# Mutating a nanobody against a ciliate thymidine kinase

The target was a thymidine kinase from Oligohymenophorea: MDKFLNSGCGSLHLIVGPMFAGKSSELMKVCRRLSYAKKKILVINYMADNRYSDKHVISTHDKIHMEAVKAEKIQNIADQIDEYDVIAIDEGQFFDDIAEYSNKFADMGKIVIVAALDGTFERKNFGGIHELMAGCESITKLTAVCLYCNHNASFTRRTIKKSEVKLIGSHEMYEPVCRGCYIQLELNDKLNNEETLSEKSVKSDANSDSSIQKNTPMKSDSDNMDIQSELVQ

The starting binder was a 116-residue nanobody: QVQLVESGGGLVRTGGSLRLSCAASGSLEGPYLMKWYRQAPGLQREWIATINNRGVGLYASSVEGRFTGSRENEETVYLYLNNLEPEDTAVYYCEVALRESEDSYWGQGTQVTVSS

The two are predicted to dock like this:
């Protein structure tokens, strides 16, 4: 049965998974199908430094047109949804009010589809996405291809030493990884940080010899002190 | 254009060791990963190791503990094959996979044959 075409009640559907899993493409695939079923669709994208954009039209390769808007909070465009049958939300993890308004729109009879990261780079809940699970009719979890071993990847790993949960970036800061590679890389990072700390300690003690160390430890500005602040989060 | 040359394959007895090398040349822009695969006759190509741009090696469980990767420089990695067994007989390939595109480059492979 098609889970997006129900008995006239609203519904809530999740498309979740790591970065690079094709969640936005899957969202647009579902929206295209609903457009063929004569549903009017609003696509909501995240915008970090503005309350919302004007509506604009997006097109699929088969010349289906849908209206889209960017917003920082879903409440900022909540008075604009009445004319639509389908509310499609991309990057749902960035909206602080995602759970409140997704449920509200579905209770109003809308077909609500949320594409989102379900987990942070630390494999913890991302924003309010976990709050949608009890109120949704379906969940689709996609996988990416592990950057290292090519197997199915369920996790997003951040490759830079920053603790912010909302850090927008792409392949320059993030990698799709499987569980095995996640574990190996995290262990290696931990051992490298411990080795760097040990080398800084030795270099500090050896400073009285006045020789420039030929094997000077490479260190980042985020060594050790940043690790403790990251744990507070 | 990137060119890859694998070398170091050969015939070795069970329990023996080999060192494979993969050298990439040409215009590489941005960070990349060097990966090792092997393909035995009649089987699918199997991922066995990845050496990232910082020299960290990740290994398939089938070779972990016996195979060790190292990075000589930004264009050359080694794969040390130790305690070889007949089931390790295969053509070994390296791949360079670019981080900032979907491009990847493959070598022609080097034959490893392990006799009993």
């Amino acid at each position: 049965m098609d889970k997006f075409l129900n008995s006239g009640c609203g519904s809530l559907h999740l498309i979740v998974g790591p970065m690079f899993a094709g969640k936005s493409s899957e969202l647009m695939k579902v929206c295209r199908r609903l457009s063929y079923a004569k549903k009017k669709i609003l696509v909501i994208n995240y915008m970090a430094d503005n309350r919302y954009s004007d509506k604009h039209v997006i097109s699929t390769h088969d010349k289906i047109h849908m209206e889209a808007v960017k917003a920082e909070k879903i409440q900022n465009i909540a008075d604009q949804i009445d004319e639509y049958d389908v509310i499609a939300i991309d990057e749902g993890q960035f909206f602080d009010d995602i759970a409140e308004y997704s449920n509200k729109f579905a209770d109003m009879g809308k077909i609500v589809i949320v594409a989102a990261l379900d987990g942070t780079f630390e494999r913890k809940n991302f924003g309010g996405i976990h709050e949608l699970m009890a109120g949704c009719e379906s969940i689709t979890k996609l996988t990416a291809v592990c950057l290292y071993c090519n197997h199915n990847a369920s996790f997003t790993r951040r490759t830079i030493k920053k603790s912010e949960v909302k850090l927008i970036g792409s392949h320059e800061m993030y990698e799709p990884v499987c569980r095995g590679c996640y574990i190996q890389l995290e262990l290696n990072d931990k051992l490298n940080n411990e080795e760097t700390l040990s080398e800084k300690s030795v270099k500090s003690d050896a400073n009285s010899d006045s020789s420039i160390q030929k094997n000077t430890p490479m260190k980042s500005d985020s060594d050790n002190m940043d690790i403790q602040s990251e744990l507070v989060q | 254009q990137v060119q890859l040359v694998e070398s170091g394959g050969g015939l070795v007895r069970t329990g023996g060791s080999l060192r494979l090398s993969c050298a990439a040349s040409g215009s590489l822009e941005g960070p990349y990963l060097m990966k090792w695969y092997r393909q035995a006759p009649g089987l699918q190509r199997e991922w066995i190791a990845t050496i990232n741009n910082r020299g960290v090696g990740l290994y398939a469980s089938s070779v972990e503990g016996r195979f060790t990767g190292s990075r000589e420089n930004e264009e050359t990695v080694y794969l040390y094959l130790n305690n070889l067994e007949p089931e390790d007989t295969a053509v070994y390939y390296c791949e360079v996979a670019l981080r900032e595109s979907e491009d990847s480059y493959w070598g022609q492979g080097t034959q490893v044959t392990v006799s009993s």

Residues are numbered sequentially along each chain, without an antibody numbering scheme. All structures and binding effects described here were computed, not measured.

The site included a target loop carrying L147, Y148 and C149, the adjoining strand residue N150, a stretch from H171 to P176, and a helix bearing C181, Q184, L185 and N188. The nanobody met L147 through N150 with CDR1, CDR2 and its framework, while CDR2 also reached the helix and CDR3 reached L147 and H171. Each mutant was made from, and compared with, the working design, meaning the best one so far.

## 1. R99I

R99I, in CDR3, ranked far worse than the starting design. The arginine had rested against the target's L147 and hydrogen-bonded to the backbone of H171, whereas the mutant had no reliable docked position. Isoleucine is shorter, branched and uncharged, so it may have lacked both the reach and the polar tip suited to this spot.

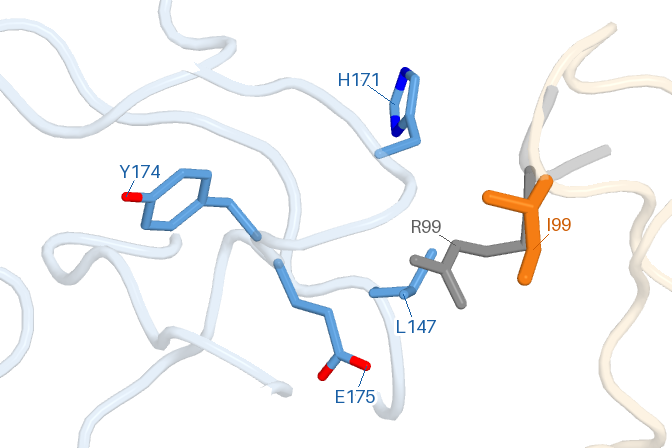
R99I beside the target's L147, H171, Y174 and E175, with the old side chain in gray, the new one in orange and target residues in blue. Dashes in these pictures mark polar contacts in a single prediction; the text goes by what most predictions agree on, which may be fewer bonds.

## 2. T50N

The CDR2 mutation T50N was predicted to be very harmful. Threonine had lain against the target's Y148 and formed a hydrogen bond with its backbone. With asparagine, no convincing complex emerged. An amide can also hydrogen-bond, but it probably could not reproduce the geometry of threonine's compact hydroxyl and methyl pair.

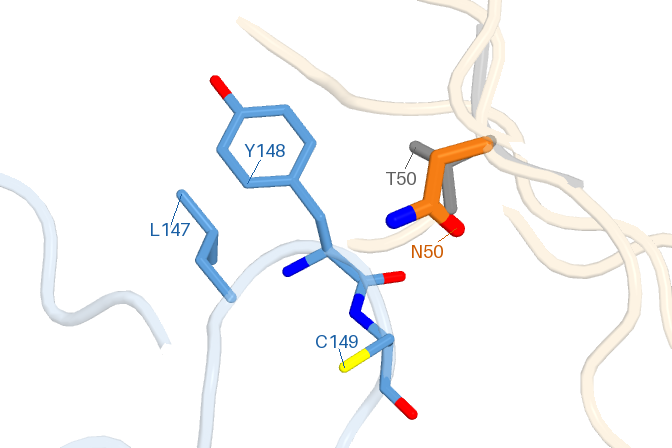
T50N laid onto the earlier design's pose, near the target's L147, Y148 and C149.

## 3. L58F

With L58F in CDR2, the modelled interaction became much weaker. Leucine had bridged the target's Y148 and the helix residues C181, Q184 and L185. The mutant could not be placed with confidence, suggesting that a rigid aromatic ring was too bulky for the space between loop and helix.

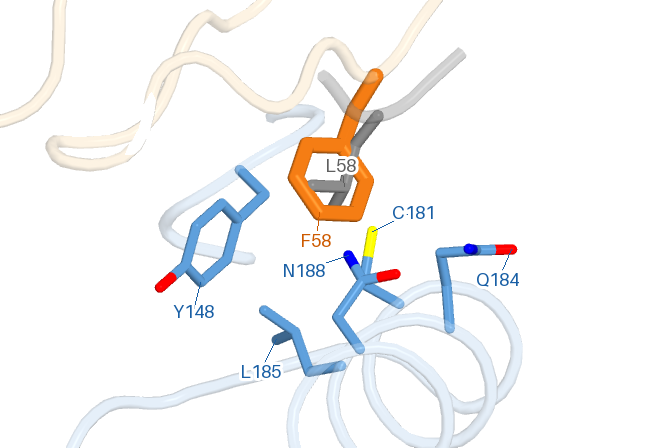
L58F among the target's Y148, C181, Q184, L185 and N188.

## 4. K35P

K35P, at the end of CDR1, badly underperformed in silico. Lysine had donated hydrogen bonds to the target's N150 and the backbone of L147, and without it the binding arrangement was uncertain. Proline offers no donor and may also have distorted the nanobody's own backbone.

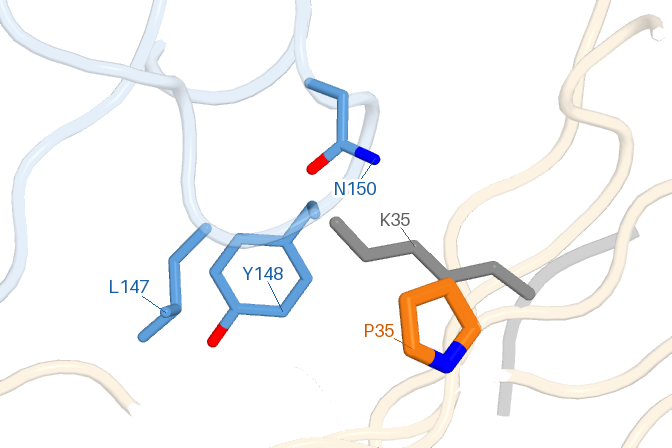
K35P next to the target's L147, Y148 and N150.

## 5. K35D

Changing the same lysine to aspartate, K35D, ranked far below the working design. Again there was no dependable pose. Aspartate is short and negatively charged, and cannot donate to the backbone carbonyl of the target's L147. Together with the proline result, this suggested that the position needed a long hydrogen-bond donor.

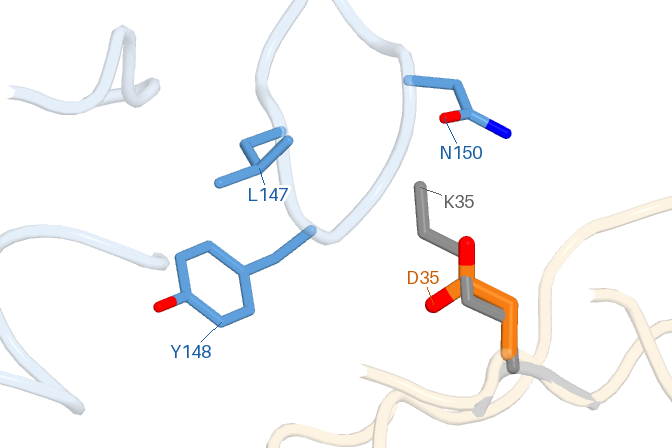
K35D superimposed on the earlier design's pose, with the target's L147, Y148 and N150.

## 6. E100Q

The E100Q mutant, in CDR3, was predicted to bind far more weakly. Glutamate had leaned on the target's H171, and the glutamine version found no well-defined placement. The two side chains are nearly the same shape, so the negative charge may have mattered, although that contact alone did not explain so large a drop.

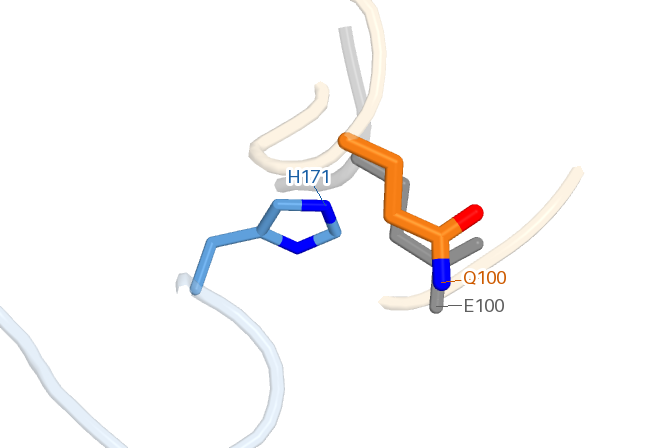
E100Q overlaid on the earlier design's pose, beside the target's H171.

## 7. G57T

G57T, in CDR2, outperformed the starting sequence in silico and became the working design. Neither glycine nor threonine touched the target consistently, but the nanobody's pose shifted. Replacing a flexible glycine may have steadied CDR2, though the contacts at this position gave no direct explanation.

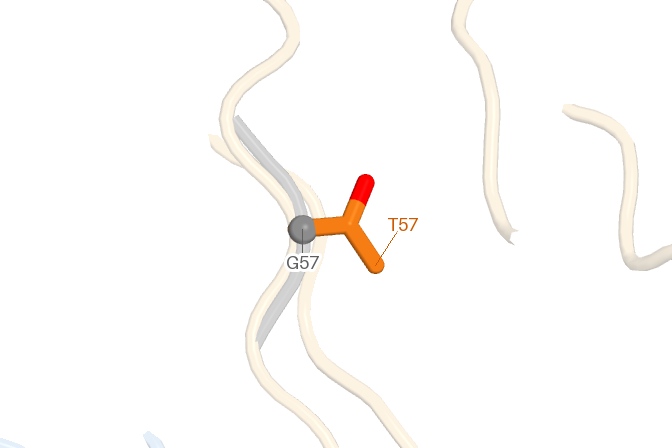
G57T with the old binder laid onto the new pose, and no target residue close enough to be drawn.

## 8. L58F with T57 in place

L58F, now tried on the G57T background, ranked worse than the working design. This time phenylalanine sat against the same target residues as leucine: Y148, C181, Q184 and L185. The pose moved, however, and the target's Q184 traded its hydrogen bond with the backbone of binder Y59 for one with the backbone of T57. The ring seemed to fit only by displacing its surroundings.

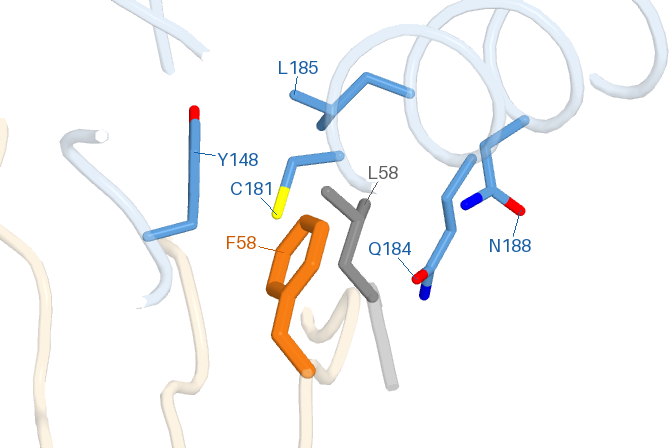
L58F on the T57 background, with the target's Y148, C181, Q184, L185 and N188.

## 9. L33N

The modelled interaction weakened sharply with L33N in CDR1. Leucine had covered the target's L147 and Y148, and the mutant yielded no trustworthy complex. A polar amide was probably a poor partner for this largely hydrophobic patch, since burying it costs hydrogen bonds to water.

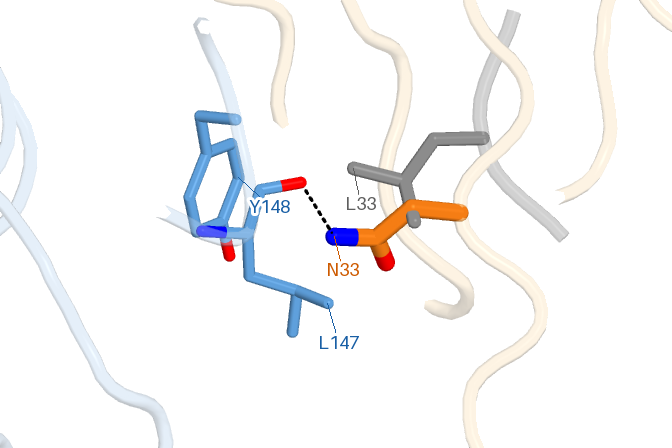
L33N facing the target's L147 and Y148.

## 10. L58V

L58V was predicted to bind more tightly, and it joined G57T in the working design. Valine kept leucine's contacts with the target's Y148, C181, Q184 and L185, in a shifted pose. Given both phenylalanine results, the likely explanation was size: a smaller hydrophobic group could touch loop and helix with less crowding.

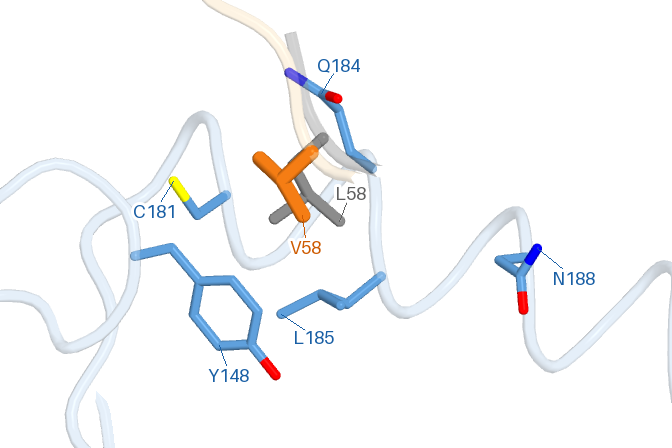
L58V surrounded by the target's Y148, C181, Q184, L185 and N188.

## 11. V56A

V56A, in CDR2, ranked about level with the working design and was not kept. Valine had sat against the target's N188, while alanine only grazed L185 and N188 as the pose adjusted. Valine's extra bulk apparently contributed little at this end of the helix.

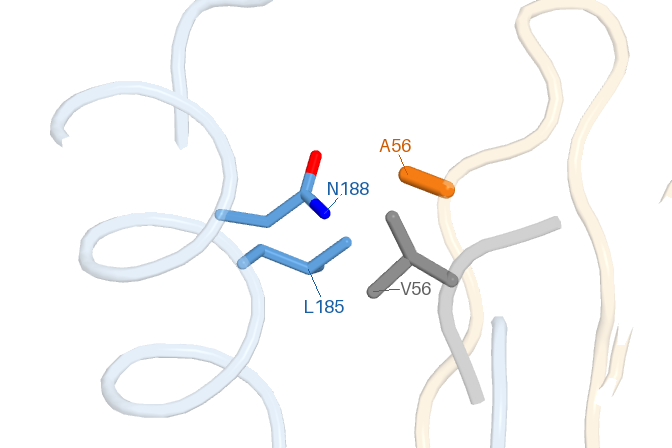
V56A near the target's L185 and N188.

## 12. T57P

T57P was predicted to be harmless but no help, so threonine stayed. In the working design, T57 now brushed the target's Q184, and proline did the same despite a change in pose. Both residues restrict the backbone more than glycine does, which fitted the idea that this position acted through loop shape.

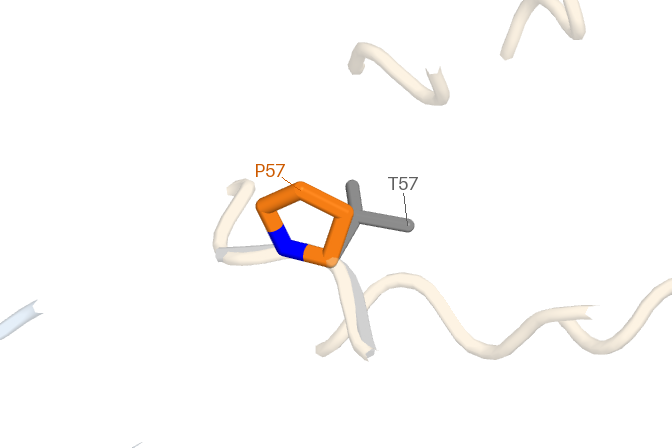
T57P, with no target residue near enough to be shown.

## 13. R99K

R99K performed about as well as the working design in silico, and arginine was retained. By now, R99 lay against the target's L147 and H171 and hydrogen-bonded to the backbones of H171 and Y174. Lysine kept the L147 contact but exchanged the others for packing and a salt bridge with the target's E175. Set beside isoleucine, this suggested that a long, positive side chain mattered more than any particular polar partner.

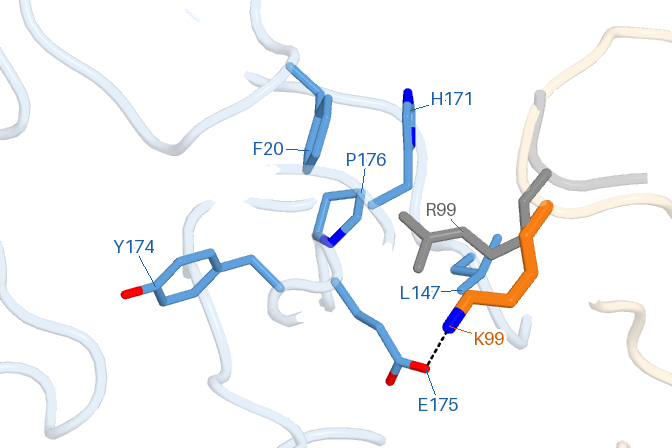
R99K with the target's F20, L147, H171, Y174, E175 and P176.

## 14. R54L

R54L, in CDR2, was predicted to do great harm. Arginine had made only glancing contact with the target's T159, yet the mutant had no credible binding pose. So light a contact did not account for the result, though the loss of charge or an effect on the loop could have contributed.

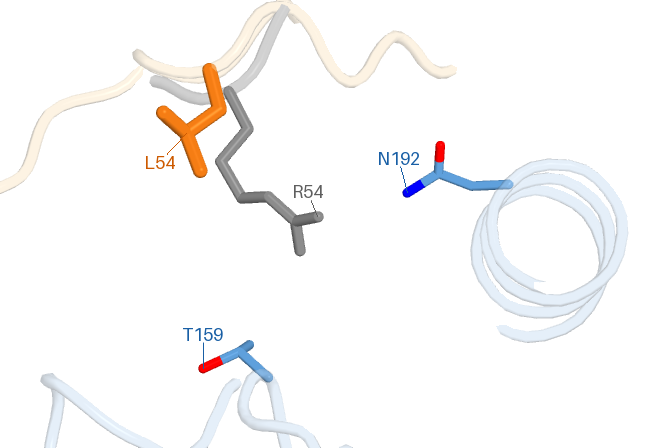
R54L placed on the earlier design's pose, near the target's T159 and N192.

## 15. Y59W

The modelled interaction was essentially unchanged by Y59W in CDR2, which was not carried forward. Tyrosine and tryptophan both hydrogen-bonded to the target's Q184 through their backbone, even though the pose shifted. A bond made by the main chain can survive a side-chain swap, which probably explained the tolerance.

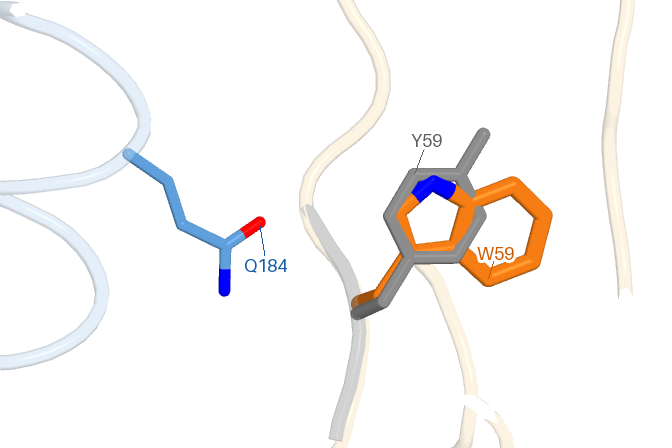
Y59W beside the target's Q184.

## 16. N52L

N52L, in CDR2, underperformed the working design in silico. Asparagine had both touched and hydrogen-bonded to the target's Y148, and leucine kept only the packing. As the pose shifted, binder K35 gained contact with Y148, but V58 lost the target's C181. Binder R99 gave up L147 and its bond to the H171 backbone, gaining a salt bridge with E175. The asparagine's hydrogen bond may have helped hold the wider interface in register.

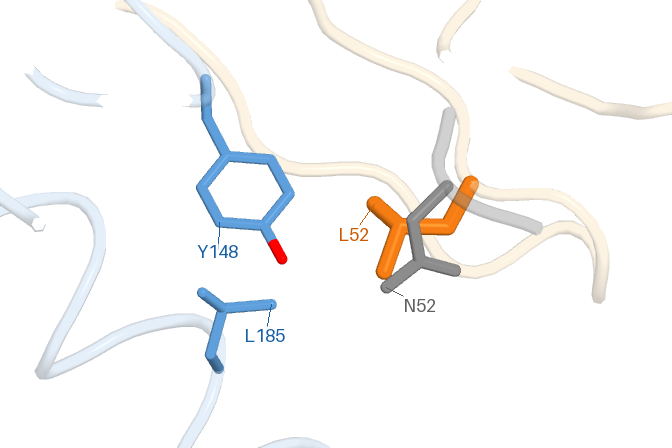
N52L alongside the target's Y148 and L185.

## The final design

The best design carried G57T and L58V. It ranked far better than the start, and its interface was predicted with confidence.

Its sequence was: QVQLVESGGGLVRTGGSLRLSCAASGSLEGPYLMKWYRQAPGLQREWIATINNRGVTVYASSVEGRFTGSRENEETVYLYLNNLEPEDTAVYYCEVALRESEDSYWGQGTQVTVSS

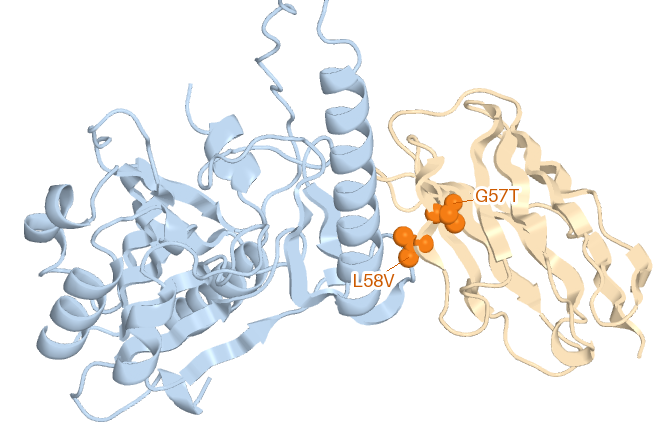
The whole final complex, with the target in pale blue, the binder in pale orange and the side chains changed by G57T and L58V as orange spheres.

## What this target wants from a binder

The predictions favor a binder that wraps the target's L147 to N150 segment, especially Y148. That calls for a hydrophobic side chain at binder position 33, a long donor such as lysine at 35, threonine at 50 and a hydrogen-bonding residue such as asparagine at 52. Framework residues Y37 and W47 also hydrogen-bonded to this segment, but were never mutated.

Between Y148 and the target helix, the predictions favor a small hydrophobic residue at binder position 58, with valine ahead of leucine and phenylalanine last. Threonine or proline suits 57. Position 56 tolerated alanine, and 59, which bonded through its backbone, tolerated tryptophan. In CDR3, the preference is for arginine or lysine at 99, near the target's L147, H171 and E175, and glutamate at 100 against H171.

The modelled results argue against an aromatic ring at binder position 58, a polar amide at 33, and replacing the polar side chains at 35, 50 or 52 with ones that cannot make the same hydrogen bonds. They also favor keeping the charges at 54, 99 and 100, even where the visible contact is slight.